Substitutions in an antibody against an Icd-like protein

An arginine on a loop carries a positive charge to the edge of a patch of largely nonpolar strand residues. This site belongs to our target, the host cell division inhibitor Icd-like protein of Enterobacteriaceae, and our binder is an antibody Fv. All structures and binding effects here come from calculation, not experiment.

The target sequence: MATTLTPSHPQFVFVFAAVRRADRKPRICMLRAVAGDEHAARLSLVRDYILSFAGRLPVAEVRA

The starting antibody: VH: QVQLVQSGAEVKKPGASVKVSCKASGYLFTMFGINWVRQAPGQGLEWMGDILPYSGNTQYDKKFQGRVTMTRDTSISTAYMELSRLRSDDTAVYYCARTADDFEPYGGVDVWGQGTTVTVSS VL: DIQMTQSPSFLSASVGDRVTITCRASQGISNSLAWYQQKPEKAPKRLIYAASNLESGVPSRFSGSGSGTEFTLTISSLQPEDFATYYCQQDYDRPYTFGQGTKLEIK

The predicted pose of the binder on its target:
Amino acid sequence: MATTLTPSHPQFVFVFAAVRRADRKPRICMLRAVAGDEHAARLSLVRDYILSFAGRLPVAEVRA
Amino acid sequence: QVQLVQSGAEVKKPGASVKVSCKASGYLFTMFGINWVRQAPGQGLEWMGDILPYSGNTQYDKKFQGRVTMTRDTSISTAYMELSRLRSDDTAVYYCARTADDFEPYGGVDVWGQGTTVTVSS
Amino acid sequence: DIQMTQSPSFLSASVGDRVTITCRASQGISNSLAWYQQKPEKAPKRLIYAASNLESGVPSRFSGSGSGTEFTLTISSLQPEDFATYYCQQDYDRPYTFGQGTKLEIK
Repeated sequence: MATTLTPSHPQFVFVFAAVRRADRKPRICMLRAVAGDEHAARLSLVRDYILSFAGRLPVAEVRA
Repeated sequence: QVQLVQSGAEVKKPGASVKVSCKASGYLFTMFGINWVRQAPGQGLEWMGDILPYSGNTQYDKKFQGRVTMTRDTSISTAYMELSRLRSDDTAVYYCARTADDFEPYGGVDVWGQGTTVTVSS
Repeated sequence: DIQMTQSPSFLSASVGDRVTITCRASQGISNSLAWYQQKPEKAPKRLIYAASNLESGVPSRFSGSGSGTEFTLTISSLQPEDFATYYCQQDYDRPYTFGQGTKLEIK
């Protein structure tokens, strides 16, 4: 699926190991966020998750 | 509750290596970064590097690049810092410190180990 | 690398005084700054995070302000237990550098 975004800075897929703050039993899951930097990616998730940075990937085409 | 306990004091000769351990308890060890910070006698705090225990990824201050190695063993919730080719000006107290919970991002470090004195003398 | 410069390096003051310690970053760091207190032969203790948030258990006479490149730590009425060395640290970008410290001494 093509995107029409024209960002002023390169975008990346940020990958985090994550534990949902609300869970009674901590369970690590992997989350992705598209952003221009790690700080921006974290902001969208930190309210609900404890995050450990696990990687940065180039933006890839979404597969249906 | 949340606690970082470091290994004991070390006395080394120039040219040797030292490996300091930092055992964590009371929290999800894999989810919080561990920083290493040193302080020479009468001097300020100097950030050396950090490790992300989940991935094992490290970043070092360029001053220590090539001489420092930071590792961890997640099975025993322990981080390690090894400094090689020691010189007398490496005499310092070495601290491990946990990167703060990023509920509000950029919190610095919130829990410190008690420090490990490393003395390098001929 | 981001350099952090504290001023003053030494400060002599009396119990009851208001003191201000300043930290300047060599580039913008938003609010990514923490303040620490260190007493002799002890590990540092965090006082303030994200420039202005008071750590739980830290007395309300401590406050932090600033953003960008200029930051201040204020102690509104010094107490005997406040005589210590204070450090700022940026955690905007690695290496996460500290200021050189401010030693606060009793007059």

Numbering runs sequentially along each chain, making that arginine target R21. Heavy-chain CDR-H3 meets it, while CDR-H1 and CDR-H2 lie against the strands. Each mutant is compared with the parent, the best design so far, which stays in place unless beaten.

Q: Heavy-chain D101 forms a salt bridge with target R21. What does D101E do?

A: It is predicted to impair binding severely, and the complex cannot be modelled with confidence. The charge is unchanged, so the extra methylene may put the carboxylate in an unsuitable place.

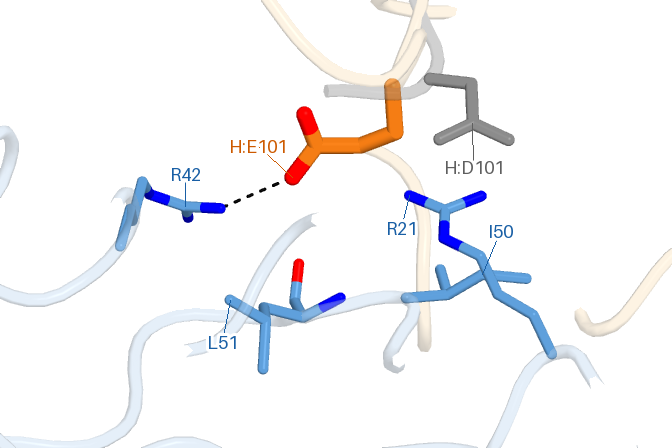
Heavy-chain D101E, with the old side chain gray, the new one orange, and target R21, R42, I50 and L51 blue. These views use one predicted model apiece and draw its polar contacts as dashes; some don't hold up in repeat predictions, and the text doesn't count them.

Q: Heavy-chain L28 rests against target V19 and P26, while heavy-chain P105 has no lasting contact. What follows from L28R with P105L?

A: The pair is predicted to impair binding greatly, leaving no reliable pose. A charge against nonpolar partners could be responsible, as could a CDR-H3 loosened by losing proline.

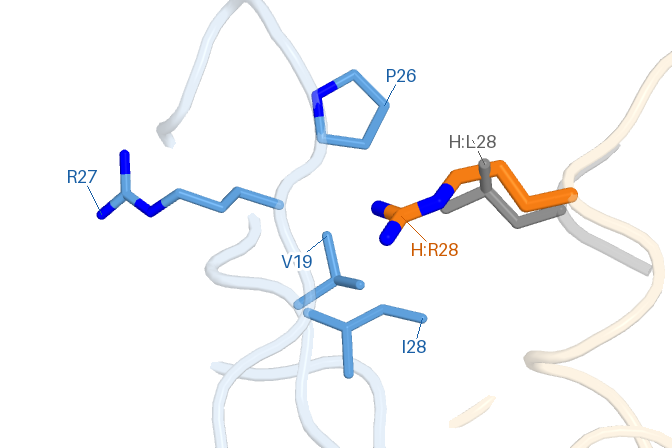
Heavy-chain L28R, overlaid on the parent's pose, with target V19, P26, R27 and I28.

Q: Heavy-chain D102 makes salt bridges with target R21 and R42. How does D102L fare?

A: This mutant is predicted to impair binding, and its placement is uncertain. Leucine resembles aspartate in shape but cannot pair with arginine, which probably explains the loss.

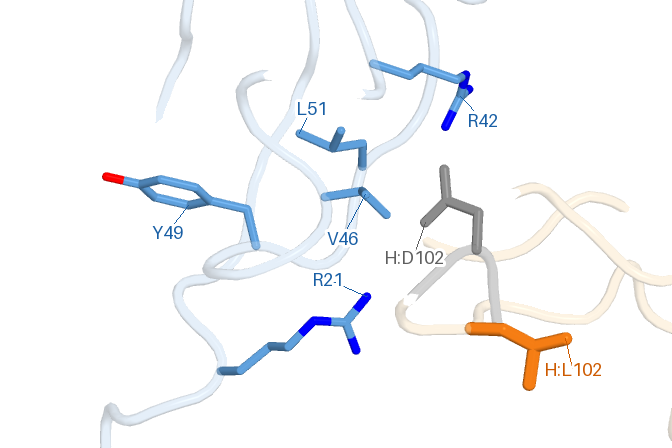
Heavy-chain D102L with target R21, R42 and V46.

Q: Heavy-chain M31 nestles among target A17, A18, V19, I28, I50, L51 and S52. What about M31F?

A: Phenylalanine is predicted to impair binding, with no dependable structure emerging. Both residues are nonpolar, but a rigid ring may not follow the contours that flexible methionine can.

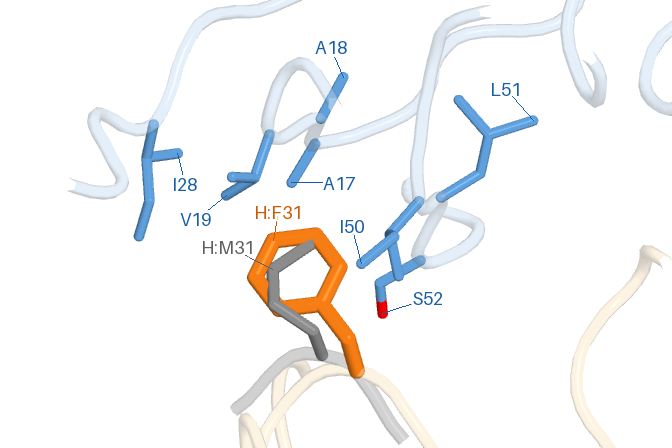
Heavy-chain M31F with target A17, V19, I28 and I50.

Q: Heavy-chain F103 lies against target R21 and R47. What comes of adding a hydroxyl with F103Y?

A: The substitution is predicted to improve binding, and this mutant becomes the parent. Tyrosine keeps the arginine contacts and also reaches target V46. It may settle the loop better against the helix, though the new contact need not be the cause.

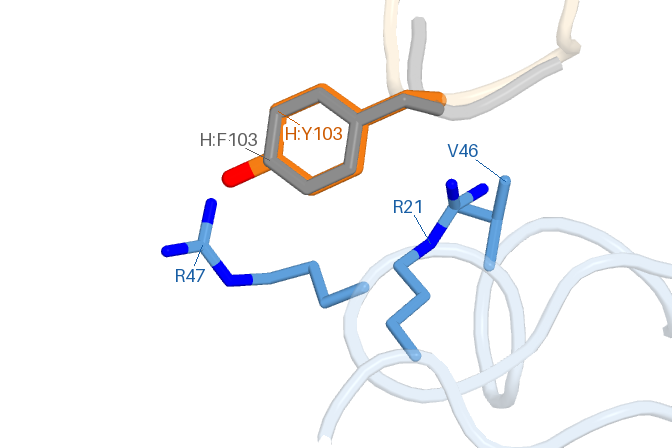
Heavy-chain F103Y with target R21, V46 and R47.

Q: Heavy-chain Y54 covers target A17, I28 and M30, while light-chain D91 has no regular partner on the target. What if we combine heavy-chain Y54E and light-chain D91G?

A: Together they are predicted to impair binding sharply, and no trustworthy pose results. Replacing a ring with a carboxylate on a nonpolar surface is a likely cost, but the light-chain substitution may contribute.

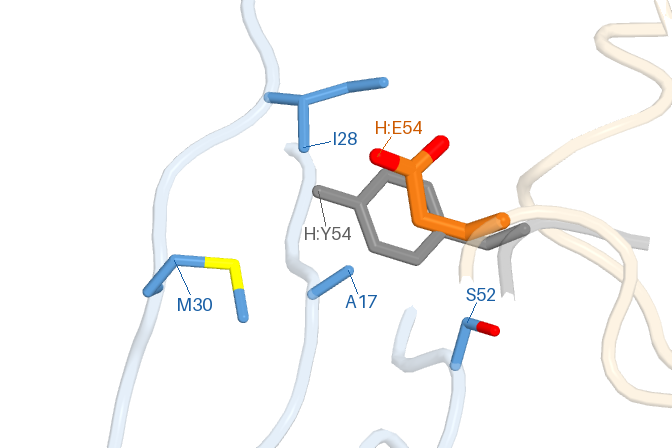
Heavy-chain Y54E with target A17, I28, M30 and S52.

Q: With heavy-chain Y54 still on target A17, I28 and M30, what comes of removing its hydroxyl with Y54F?

A: Removal is predicted to improve binding, so Y54F joins F103Y in the parent. The ring touches the same residues. Presumably this greasy patch offers a hydroxyl little in return for the water it gives up.

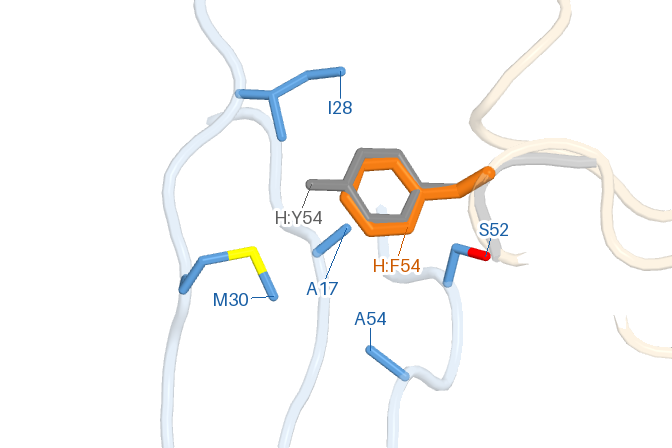
Heavy-chain Y54F with target A17, I28 and M30.

Q: Heavy-chain D101 pairs with target R21, and in this parent heavy-chain Y106 leans on target H39 and hydrogen-bonds to it. How do D101A and Y106H fare together?

A: They are predicted to impair binding heavily, and the pose is unresolved. Alanine cannot form the salt bridge, which fits the sensitivity seen with D101E, but the shorter histidine may also lose hold of target H39.

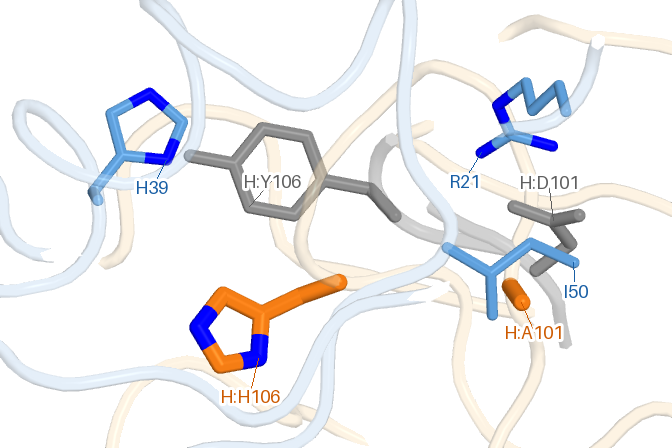
Heavy-chain D101A and Y106H with target R21, H39 and I50.

Q: Return to heavy-chain M31, in its pocket by target V19, I28 and I50. What would you expect of M31K?

A: Lysine is predicted to impair binding drastically, with no credible placement on the target. It is flexible like methionine, but burying its charge among nonpolar residues is probably expensive.

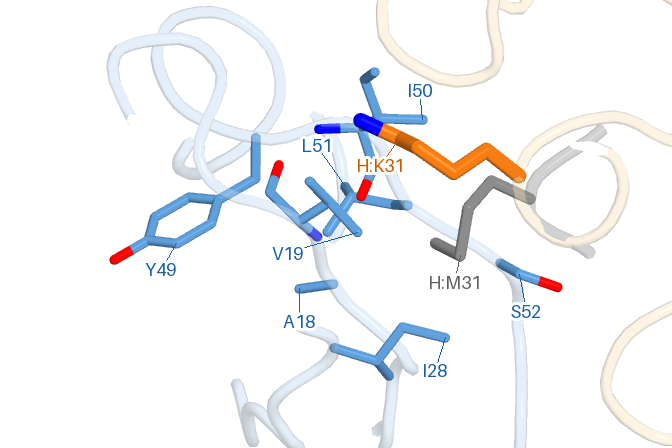
Heavy-chain M31K, overlaid on the parent's pose, with target V19, I28, I50 and L51.

Q: Heavy-chain T30 only grazes target I28 and S52, and heavy-chain V109 makes no persistent contact. What do T30A and V109M do together?

A: The combination is predicted to improve binding, and both pass into the parent. Alanine grazes the same residues, and methionine likewise finds no steady partner. The contacts do not explain the gain, and neither substitution can be credited alone.

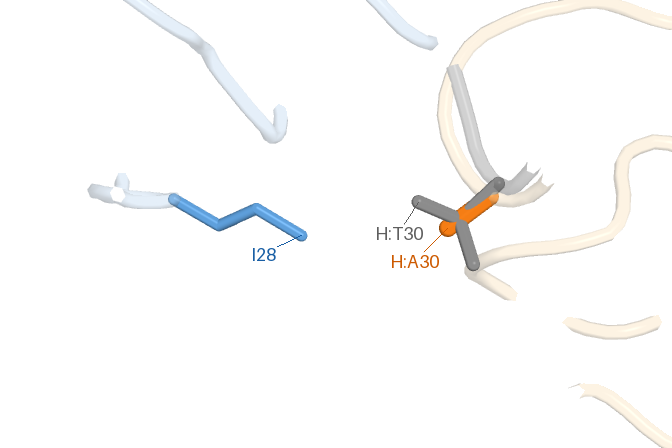
Heavy-chain T30A with target I28.

Q: Heavy-chain L52 presses on target F53, which heavy-chain S55 just brushes. What happens with L52Y and S55G?

A: This pair is predicted to impair binding greatly, and its contacts cannot be assigned reliably. Tyrosine may crowd target F53, or glycine may slacken CDR-H2. We cannot separate the two.

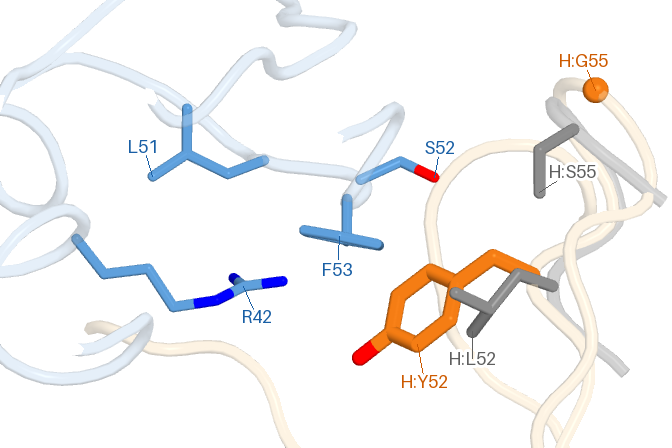
Heavy-chain L52Y and S55G with target R42, L51, S52 and F53.

Q: Heavy-chain Y103 touches target R21, V46 and R47. How does Y103W compare?

A: Tryptophan is predicted to impair binding. It keeps the arginines but loses target V46, and neighbouring heavy-chain D102 loses both its salt bridge to target R42 and its own contact with V46. Heavy-chain P105 and Y106 gain contacts with target R42 and H39, respectively. The larger ring seems to shift the loop into a poorer arrangement.

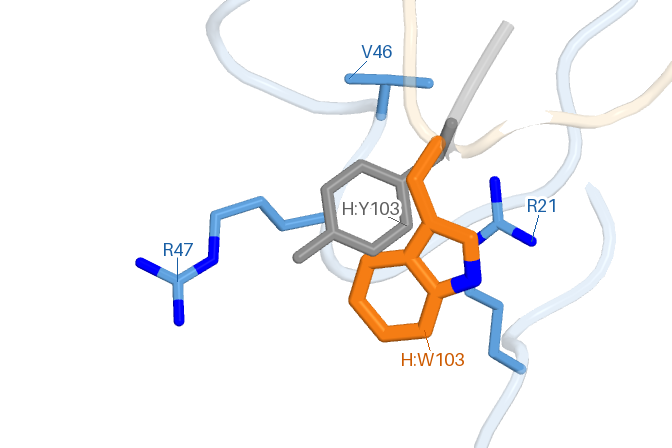
Heavy-chain Y103W with target R21, V46 and R47.

Q: Take the same heavy-chain Y103, against target R21, V46 and R47. What about Y103A?

A: Predicted binding is essentially unchanged, and the parent keeps tyrosine. Alanine only skims target R21 and V46, so the ring appears dispensable. Tyrosine's earlier advantage over phenylalanine may therefore reflect how the loop sits more than how much surface the side chain covers.

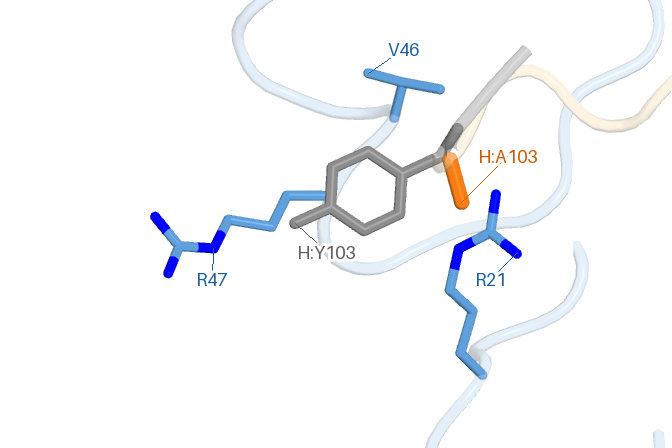
Heavy-chain Y103A with target R21, V46 and R47.

Q: In the current parent, heavy-chain D102 forms a salt bridge with target R42 and rests on V46. What does D102W do?

A: It is predicted to impair binding. Tryptophan makes only glancing contact with target R21 and V46, the salt bridge is gone, and heavy-chain Y103 loses target V46. As with D102L, nonpolar surface seems a poor exchange for the charge.

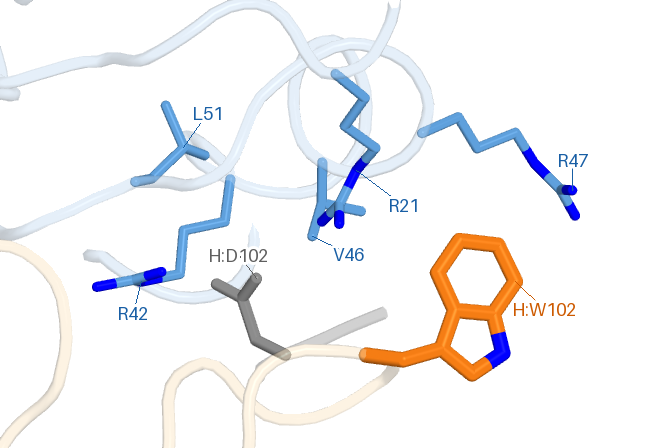
Heavy-chain D102W with target R21, R42, V46 and R47.

Q: Heavy-chain M31 still sits among target A17, V19, I28, I50 and their neighbours. How does M31H fare?

A: Histidine is predicted to impair binding severely, and no clear pose is found. Being both rigid and polar, it may combine the drawbacks suggested by phenylalanine and lysine.

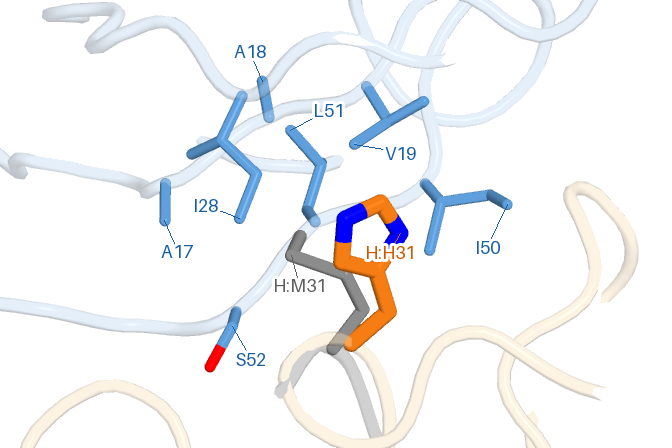
Heavy-chain M31H, overlaid on the parent's pose, with target A17, V19, I28 and I50.

Q: Heavy-chain L28 contacts target V19 and P26. What follows from L28W?

A: The substitution is predicted to impair binding greatly. Yet tryptophan keeps those contacts and adds target I50, so the contacts alone do not account for the result. Accommodating its bulk may strain CDR-H1.

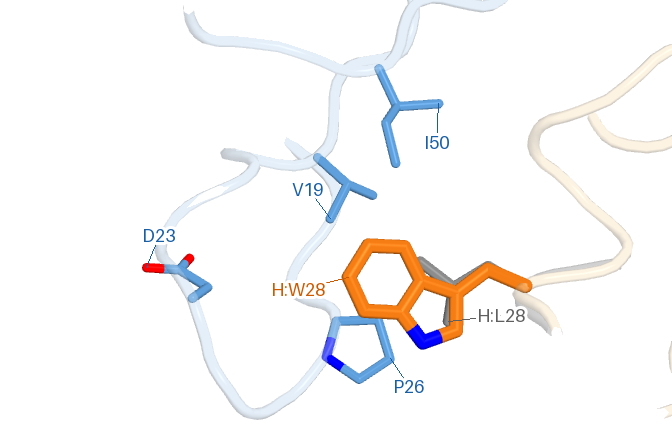
Heavy-chain L28W with target V19, D23, P26 and I50.

Q: Heavy-chain Y103 lies against target R21, V46 and R47. What happens with Y103D?

A: Aspartate is predicted to impair binding. It pairs with neither arginine and scarcely reaches target V46, while heavy-chain D102 again loses target R42 and V46. Heavy-chain D101, P105 and Y106 pick up target I50, L43 and H39, respectively. A third consecutive aspartate may repel its neighbours and rearrange the loop.

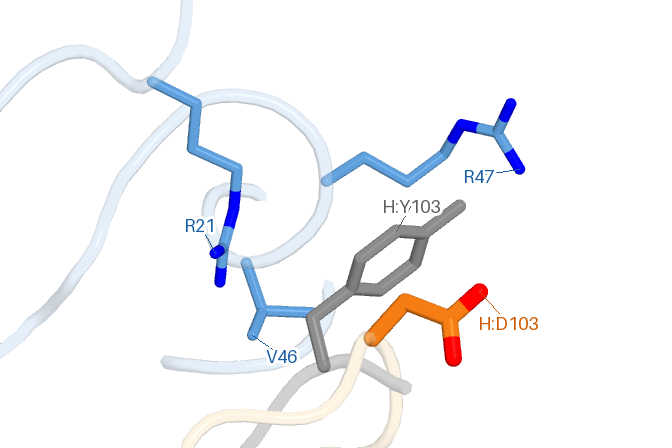
Heavy-chain Y103D with target R21, V46 and R47.

The best design of the series carries heavy-chain T30A, Y54F, F103Y and V109M. Together they are predicted to improve binding greatly over the start, and the modelled interface is moderately confident.

Its sequence: VH: QVQLVQSGAEVKKPGASVKVSCKASGYLFAMFGINWVRQAPGQGLEWMGDILPFSGNTQYDKKFQGRVTMTRDTSISTAYMELSRLRSDDTAVYYCARTADDYEPYGGMDVWGQGTTVTVSS VL: DIQMTQSPSFLSASVGDRVTITCRASQGISNSLAWYQQKPEKAPKRLIYAASNLESGVPSRFSGSGSGTEFTLTISSLQPEDFATYYCQQDYDRPYTFGQGTKLEIK

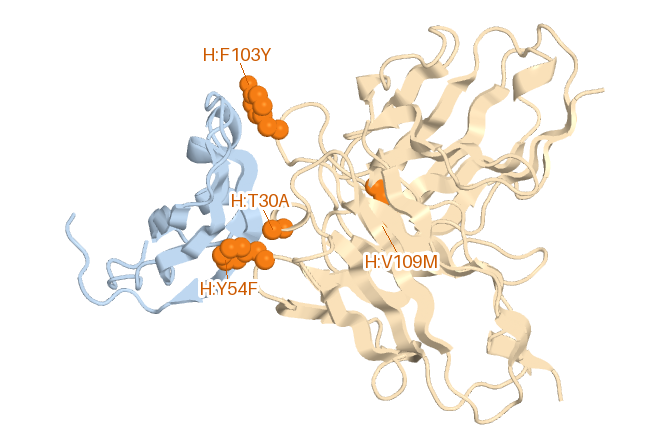
The whole final complex, with the target pale blue, the antibody pale orange, and side chains that differ from the start as orange spheres.

What, then, does this target want? On its strands, the predictions favor nonpolar heavy-chain residues of well-matched size. These are flexible M31 in the pocket, L28 against target V19 and P26, and F54 over target A17, I28 and M30. Heavy-chain L52 on target F53 and heavy-chain F32 on target I50 complete the patch, though neither is varied alone.

Toward the arginines, the predictions favor short acidic side chains, with heavy-chain D101 facing target R21 and heavy-chain D102 facing target R42. Heavy-chain position 103 accepts tyrosine or alanine, whereas tryptophan and aspartate there both cost the neighbouring salt bridge.

The predictions argue against charges or rings in the methionine pocket, extra bulk at heavy-chain position 28, and replacing either of those aspartates, even with glutamate in the case of D101. Added contacts alone are no assurance of better predicted binding.